Substitutions in a minibinder against a Biomphalaria protein-tyrosine-phosphatase

The target is a protein-tyrosine-phosphatase from Biomphalaria.

Target sequence: MTHEIKTKKENKFDTSPFQVDWLTLNTSDCQQKIGICSLPGCCFKDSWRDINFDIECLKQDGVQDIFCLCTNGEFYRYRTKDILDKYRESGFSVHHYPIEDGNVPAFDEVIQIIEDISVCLKAMRKTIIHCYGGFGRSCTIVACLLMALDDTISHEEAARKLKELKGNRAINSVKQYNFVTEFPTLFSEYKQK

Starting binder sequence: NDLEDDIEDLLEVMRDFLELIEEFAKSGGSPSEREKQLQNIIEVSKVVDQKKDEVLESIKKQQ

Predicted starting complex, target first:
Amino acid sequence: MTHEIKTKKENKFDTSPFQVDWLTLNTSDCQQKIGICSLPGCCFKDSWRDINFDIECLKQDGVQDIFCLCTNGEFYRYRTKDILDKYRESGFSVHHYPIEDGNVPAFDEVIQIIEDISVCLKAMRKTIIHCYGGFGRSCTIVACLLMALDDTISHEEAARKLKELKGNRAINSVKQYNFVTEFPTLFSEYKQK
Amino acid sequence: NDLEDDIEDLLEVMRDFLELIEEFAKSGGSPSEREKQLQNIIEVSKVVDQKKDEVLESIKKQQ
């Protein structure tokens, strides 16, 4: 028992293929998809992934740009404190915009994130965005991106697209849901300036 | 064994926290650089507190 438990703990690394959920963007300016995933290499409780394996999966998928929404505290919590350096060493272009779990940044910062993603997508670069779980924070930004790229998409349709891709918890807090709801109004006002 | 795992997690983040404090004490960077270091220490101190609560919860489950 004791020896077997010790051996199983040491061999807990999950080497199943790293999952990225790809959302097709339907705009005349961009032909590319955007990927949404969880934190690569996360080691927490019963989920123990190998960071080098997950990064290699992203390289094999041809990913070029990574938008990371994790806070520095989360890198320590989930045992990925070197992940940004490993991304850079692996040749990814890294865009780090820390957002507290369940929260939304100021509108101006959301616009900056969306504009940076749009630059990558217009350059035909394969781009992913992630937080810890690949829900909430990442889905909130992508919902706003959908509405920014196509003004015919309502906040209901943006939320529905993310729920179809990621499930009913795609947008996972009241703050996030309210922001997505208000985003078209805020964005329309922003564009008029 | 959940308790042992939670204690191990706490000890690891405590080690990281102490390393950050030690690096802060040694560095003499600009005020903005030192403020960023302090904010990182504050963020990690919250992770230490979260891991401590997980240990306490695991102790309750052992009873």
């Amino acid at each position: 028992m004791t020896h077997e438990i010790k051996t199983k703990k040491e061999n807990k690394f999950d080497t199943s293929p790293f999952q990225v959920d790809w959302l097709t963007l339907n705009t005349s300016d961009c032909q590319q998809k955007i990927g949404i995933c969880s934190l690569p290499g996360c080691c927490f409780k019963d989920s123990w992934r190998d960071i080098n394996f997950d990064i290699e999966c992203l390289k094999q998928d041809g990913v070029q740009d990574i938008f990371c929404l994790c806070t520095n505290g989360e890198f320590y919590r989930y045992r990925t404190k070197d992940i940004l350096d490993k991304y850079r060493e692996s040749g990814f272009s890294v865009h780090h915009y820390p957002i507290e779990d369940g929260n939304v940044p100021a509108f101006d910062e959301v616009i900056q994130i969306i504009e940076d993603i749009s630059v990558c997508l217009k350059a035909m670069r394969k781009t992913i965005i992630h937080c810890y779980g690949g829900f909430g924070r990442s889905c909130t930004i992508v919902a706003c991106l959908l509405m920014a790229l196509d003004d015919t998409i309502s906040h209901e349709e943006a939320a529905r697209k993310l729920k179809e891709l990621k499930g009913n918890r795609a947008i996972n807090s009241v703050k996030q849901y309210n922001f997505v709801t208000e985003f078209p109004t805020l964005f329309s006002e922003y564009k008029q300036k | 064994n959940d308790l042992e795992d939670d204690i191990e997690d706490l000890l690891e983040v405590m080690r990281d926290f102490l390393e950050l404090i030690e690096e802060f004490a040694k560095s003499g960077g600009s005020p903005s650089e030192r403020e960023k270091q302090l904010q990182n220490i504050i963020e990690v101190s919250k992770v230490v507190d979260q891991k401590k609560d997980e240990v306490l919860e695991s102790i309750k489950k052992q009873q």

All structures and binding outcomes here are computed predictions, and none comes from an experiment.

Trial 1. The substitutions are E43D and E54K, both in the binder's second helix. In the starting design, E43 hydrogen bonds to the backbone of target N72 and G73, and E54 forms a salt bridge with target R77. The predicted result is a loss in binding, so the starting design remains the running best. The variant cannot be placed reliably on the target. Aspartate may be too short to reach that backbone, and lysine would put a positive charge beside the arginine.

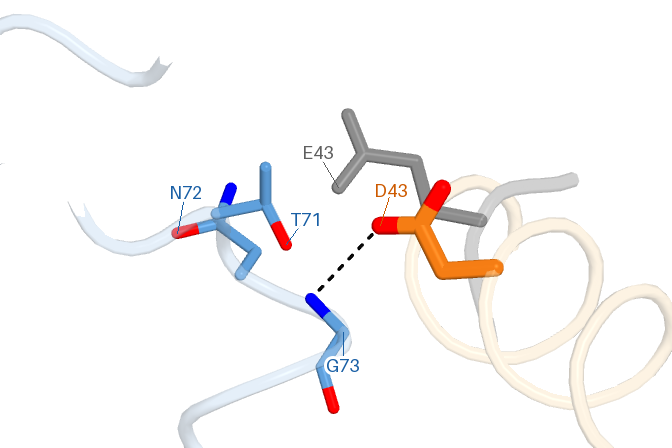
E43D near target T71, N72 and G73, with the old side chain in gray, the new one in orange and target residues in blue. Throughout, dashed lines are the polar contacts of just the one model drawn; the discussion ignores those that don't recur across predictions.

Trial 2. D9P and E19Q fall in the first helix, where D9 pairs with target R79 and E19 makes no lasting contact. If both are introduced, binding is expected to stay about the same, and neither is kept. The new residues do not engage the target, but binder E12, already paired with R79, now also packs against it. That may explain why the bridge from D9 seems dispensable.

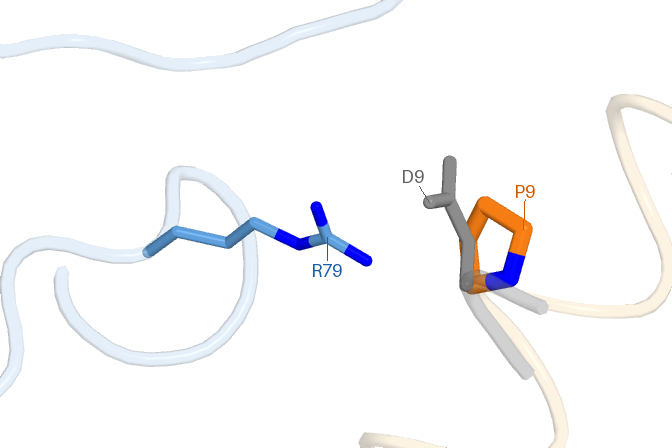
D9P shown with target R79.

Trial 3. This trial combines D9S, D16W, Q50Y and K51Y. D9 pairs with target R79, and D16 lies against target Y76 and K81, forming a salt bridge with the lysine. Q50 hydrogen bonds to target R77, while K51 packs on that arginine and bonds to its backbone. With these in place, predicted binding is weaker than for the running best. No dependable binding mode emerges, perhaps because bulky aromatic rings fit poorly among these polar contacts.

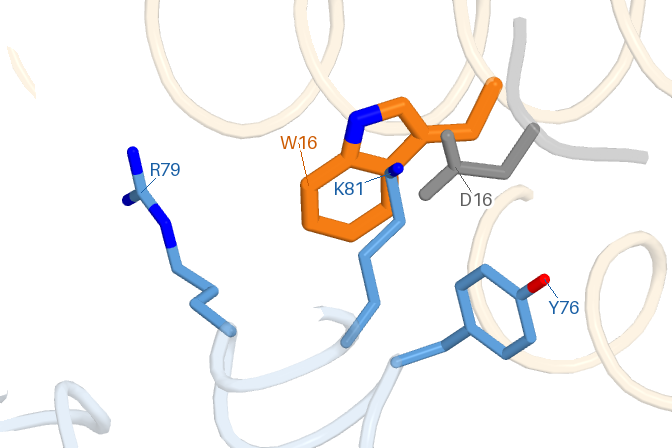
D16W shown with target Y76, R79 and K81.

Trial 4. D6E and D9E each lengthen an acidic side chain in the first helix. D6 has no regular partner, and D9 bridges to target R79. The variant's modelled grip neither tightens nor loosens, so the running best stands. E6 stays unengaged, while E9 keeps the bridge and adds packing on R79. Preserving the charge pair probably accounts for the similar result.

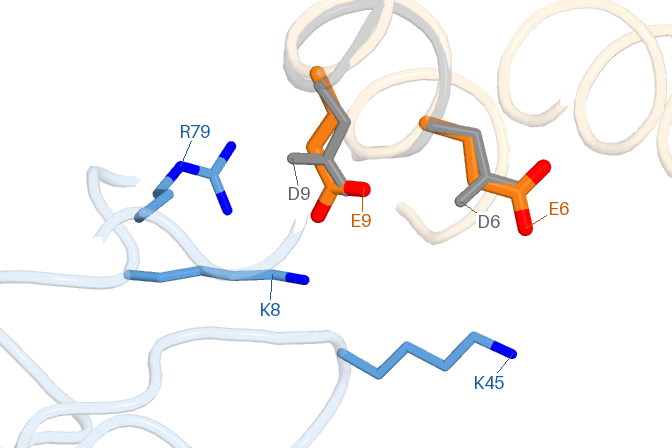
D9E and D6E shown with target K8, K45 and R79.

Trial 5. D6Q changes a residue with no consistent target contact, and L20R replaces a first-helix leucine resting on target Y76. The computed binding outlook is negative, and the pair is dropped. The model gives no trustworthy placement. L20R is the likelier cause, since it trades a hydrophobic contact for a positive charge in the neighborhood of target K81.

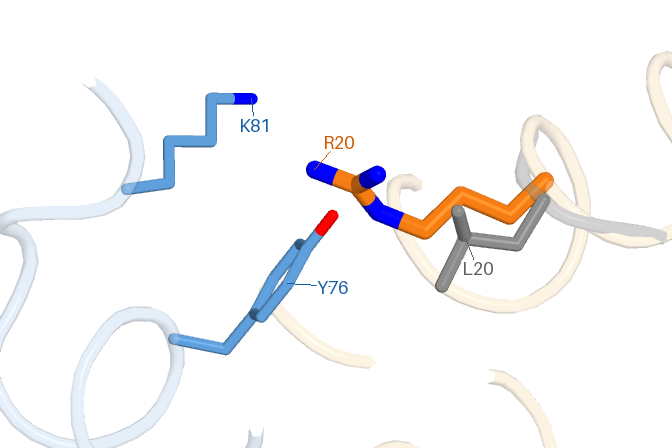
L20R overlaid on the earlier design's pose, with target Y76 and K81.

Trial 6. D2E and E8D in the first helix come with K36A and D53N in the second. None of the original residues holds on to the target. The new sequence is predicted to bind about as tightly as the running best and is not carried forward. The replacements also stay out of the interface, which fits the result. Binder K51 no longer sits close to the like charge of target R77, without evident benefit.

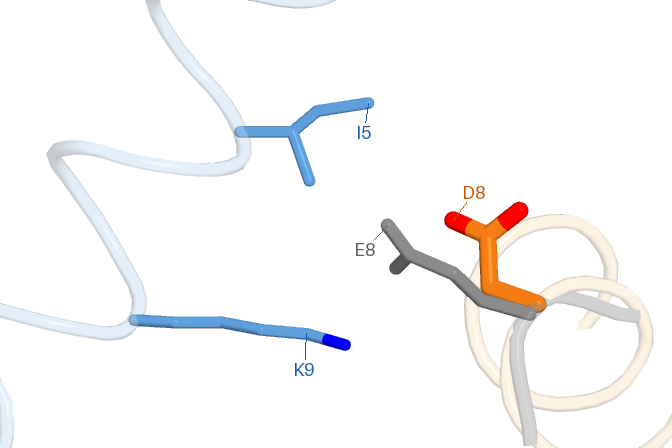
E8D shown with target I5 and K9.

Trial 7. D16I and F17L alter neighbors in the first helix. D16 packs against target Y76 and K81 and pairs with the lysine's charge, whereas F17 has no persistent target contact. The prediction is a loss in binding relative to the running best. Where this variant would sit is uncertain. Isoleucine cannot make the salt bridge, though F17L could also disturb the binder's own packing.

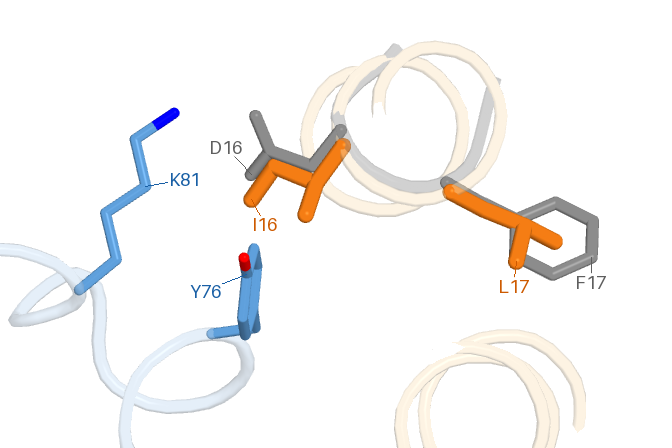
D16I and F17L overlaid on the earlier design's pose, with target Y76 and K81.

Trial 8. D5A replaces a first-helix residue that only grazes target K9, and D16E lengthens the acid lying against target Y76 and K81. If these are introduced, binding is predicted to weaken, so they are set aside. No reliable complex results. Glutamate preserves the charge, so position 16 may need aspartate's short reach as well, but removing the acid at position 5 could contribute too.

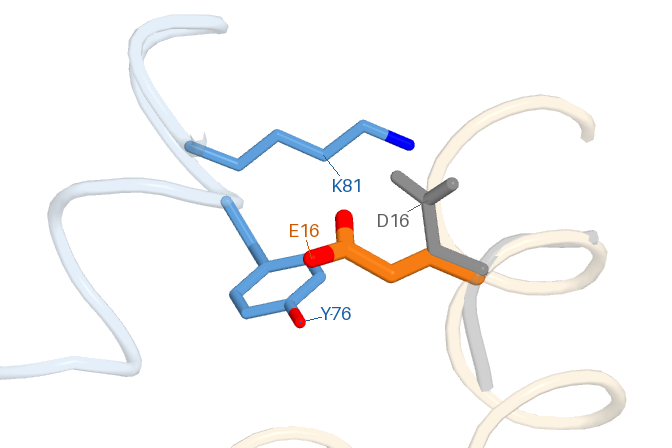
D16E overlaid on the earlier design's pose, with target Y76 and K81.

Trial 9. The set is N1V, E12K, N40D and V47L. N1, at the start of the chain, has no stable contact, and E12 bridges to target R79. In the second helix, N40 brushes target N72 and Y76, and V47 packs against target G73 and R77. With this set, modelled binding is weaker than for the running best, which is retained. The variant's position is unresolved. Lysine would repel R79, and leucine may crowd the surface at G73.

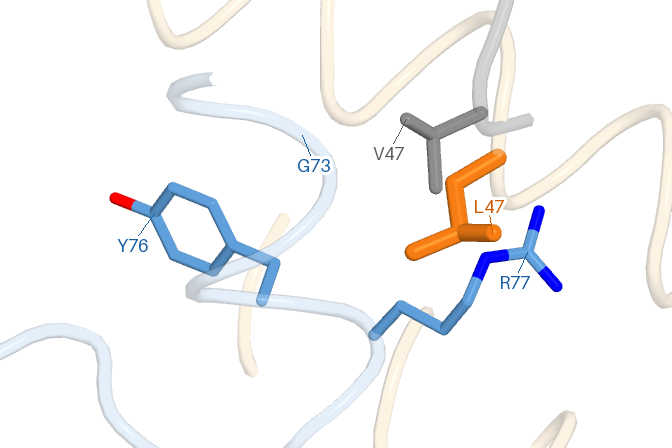
V47L shown with target G73, Y76 and R77.

Trial 10. K51D and E54D lie a turn apart in the second helix. K51 packs on target R77 and hydrogen bonds to its backbone, but also brings two positive charges together. E54 forms a salt bridge with the same arginine. The predicted grip tightens greatly, and this variant becomes the running best. D51 now pairs with R77, and D54 bridges to both R77 and target K45. Binder D9 also picks up K45, while binder Q50 loses its hydrogen bond to R77. Turning repulsion into attraction at this basic patch is a plausible reason, although neither substitution is tested alone.

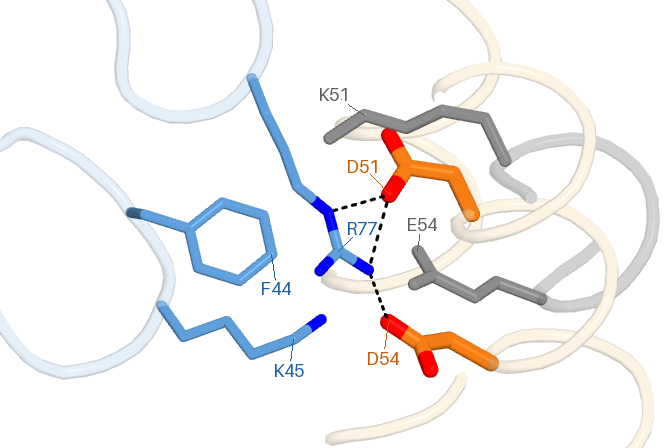
E54D and K51D shown with target F44, K45 and R77.

Trial 11. D5E, D9E, L11K and V44E are made on the new running best. Here D5 and L11 lack regular target contacts, D9 bridges to target K45 and R79, and V44, in the second helix, rests on target Y76. The predicted binding outlook is strongly negative, and the set is discarded. There is no credible docked structure. D9E is tolerated in trial 4, so suspicion falls more on V44E, which puts a charge into a hydrophobic contact, or on L11K, which might unsettle the fold.

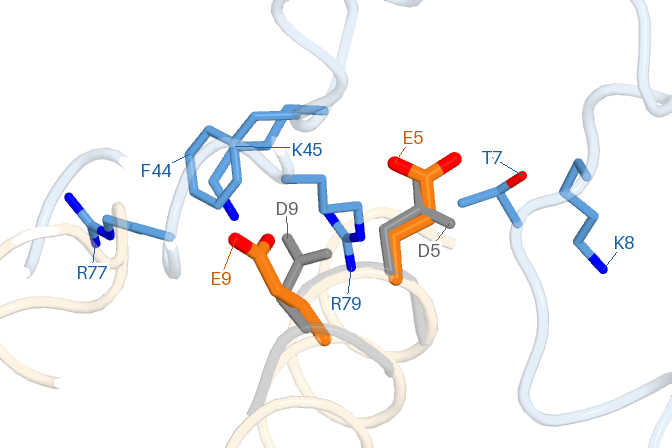
D9E and D5E overlaid on the earlier design's pose, with target T7, K8, F44, K45, R77 and R79.

Trial 12. This variant carries E8P, D16H, L20R and E43N. E8 lies against target K6, D16 and L20 both touch target Y76, D16 also pairs with target K81, and E43 bonds to the target backbone at N72 and G73. The sequence is predicted to bind far more loosely, leaving the running best unchanged. Its placement is doubtful. Contacts on both helices are probably disrupted at once, and proline may distort the first helix.

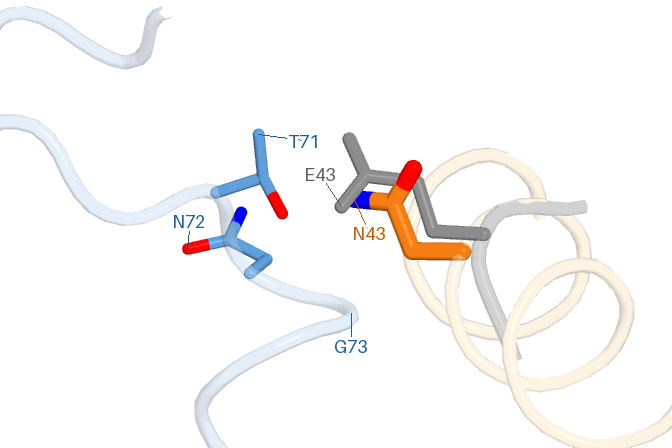
E43N overlaid on the earlier design's pose, with target T71, N72 and G73.

Trial 13. The substitutions are E8D, D9N, V13I and N40E. E8 packs against target K6, D9 bridges to target K45 and R79, V13 has no steady partner, and N40 only skims target N72 and Y76. The computed result is a gain in binding, and all four enter the running best. I13 now packs on Y76, and E40 both packs against it and hydrogen bonds to it. N9 lies on target F44 and hydrogen bonds to R79. D8 loses contact, and binder D6 gives up a salt bridge with K45. Fuller enclosure of the tyrosine may outweigh the lost charge pairs, though the credit belongs to the set.

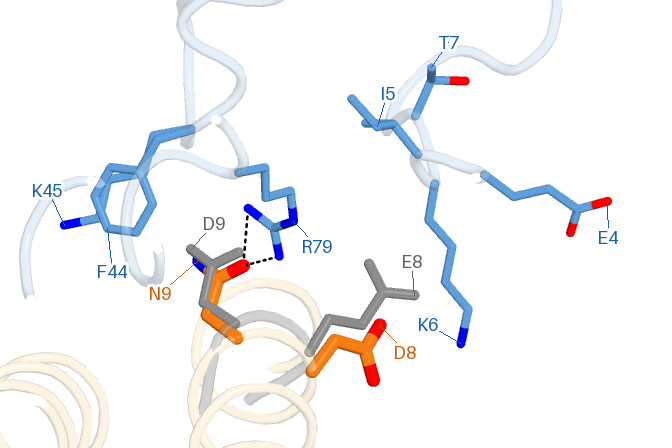
D9N and E8D shown with target E4, I5, K6, T7, F44, K45 and R79.

Trial 14. I13R, D16E, E43R and D54Y all change interface residues. I13 and D16 touch target Y76, D16 pairs with target K81, E43 bonds to the backbone of target N72 and G73, and D54 bridges to target K45 and R77. If these are introduced, binding is expected to weaken sharply, so none is kept. The model cannot settle on an arrangement. Adding arginines while removing acids probably suits this basic surface poorly.

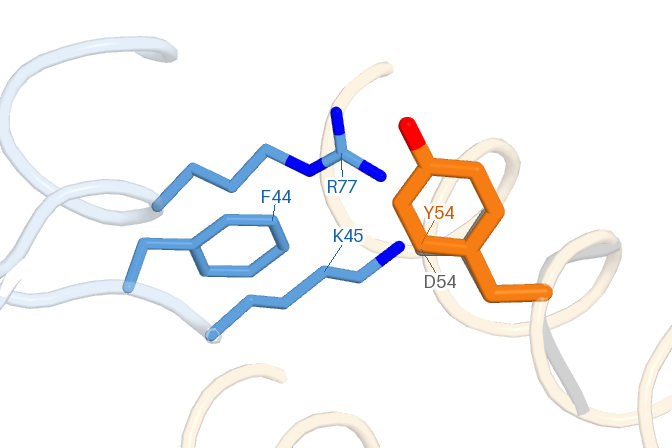
D54Y overlaid on the earlier design's pose, with target F44, K45 and R77.

Trial 15. L20T comes with E43A, V44D and K46L. L20 and V44 pack against target Y76, E43 holds the backbone of target N72 and G73, and K46, also in the second helix, pairs with target E100. With these in place, predicted binding is much weaker than for the running best, which stays. No convincing complex is found. The likely cost is less hydrophobic cover for Y76, along with side chains at 43 and 46 that cannot make the former polar contacts.

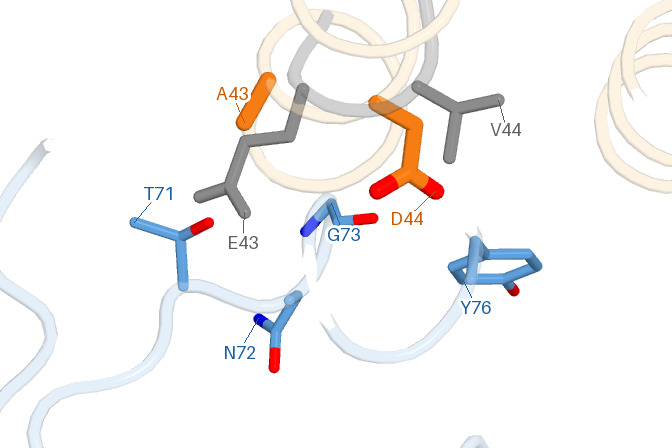
E43A and V44D overlaid on the earlier design's pose, with target T71, N72, G73 and Y76.

Trial 16. D6W and E40F swap acids for aromatics. D6 makes only glancing contact with target K45, while E40 packs against target Y76 and hydrogen bonds to it. The modelled grip loosens greatly, and the pair is not adopted. The variant has no well-defined position on the target. Phenylalanine cannot supply the hydrogen bond and may be too bulky here, though the tryptophan could share the blame.

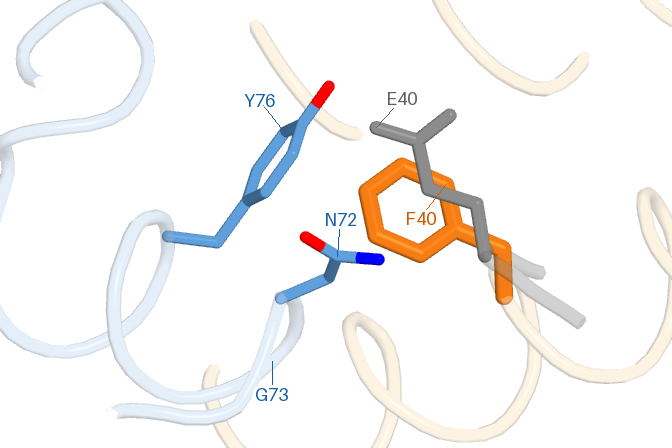
E40F shown with target N72, G73 and Y76.

Trial 17. The set is I13M, E40Q, E43Y and D51E. I13 and E40 contact target Y76, E43 packs on target N72 and bonds to the backbone there and at G73, and D51 pairs with target R77. The computed binding outlook is strongly negative, so the running best holds. The binding mode is again uncertain. E43Y is the most drastic change, and every variant lacking E43 fares worse, but the subtler substitutions may also matter.

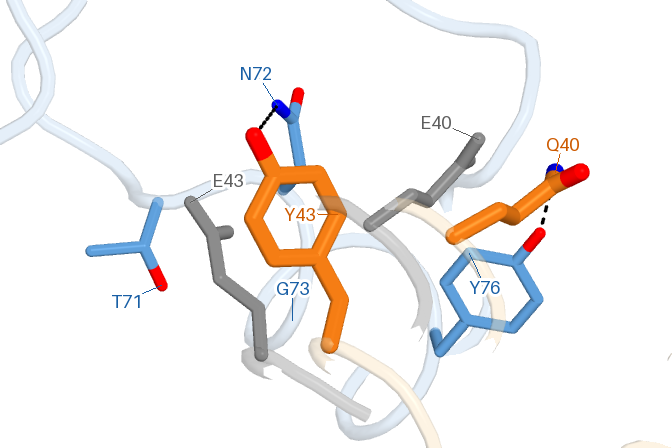
E43Y and E40Q shown with target T71, N72, G73 and Y76.

The best design overall comes from trial 13 and carries E8D, D9N, V13I, N40E, K51D and E54D. Its interface is modelled with confidence, and it is predicted to bind far better than the starting design.

Final binder sequence: NDLEDDIDNLLEIMRDFLELIEEFAKSGGSPSEREKQLQEIIEVSKVVDQDKDDVLESIKKQQ

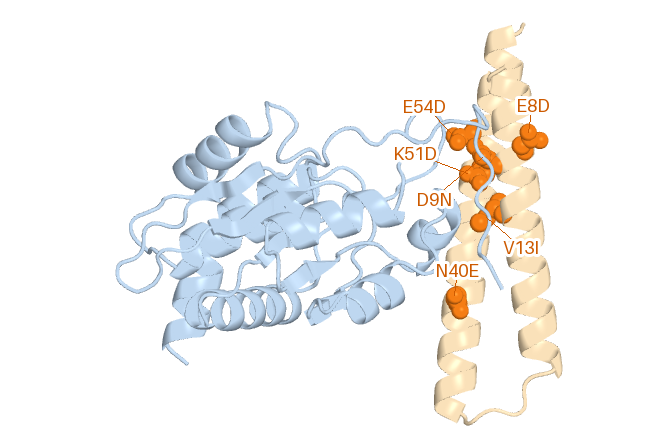
The final complex, with the target in pale blue, the binder in pale orange and side chains that differ from the start as orange spheres.

For this target, the predictions favor a binder that surrounds Y76 with compact side chains and meets the nearby lysines and arginines with acids. Binder I13, L20 and V44 provide hydrophobic packing on the tyrosine, D16 lies alongside it, and E40 adds a hydrogen bond. Binder V47 covers target G73 and R77, and E43 anchors the target backbone at N72 and G73.

Around that center, the favored pairings are binder D51 and D54 with target R77, D54 with target K45, E12 with target R79, and D16 with target K81. Binder D5 with target K8 and binder K46 with target E100 extend the interface. Position 9 is more forgiving and does not appear to need a charge.

The predictions argue against positive charges facing the basic patches, charged replacements at 13, 20 or 44, and large aromatics at the polar contact sites. They also favor keeping D16 and E43 exactly, since even variants with the other acid at either position fare worse. Every substitution is tested alongside others, so these preferences for individual positions remain inferences.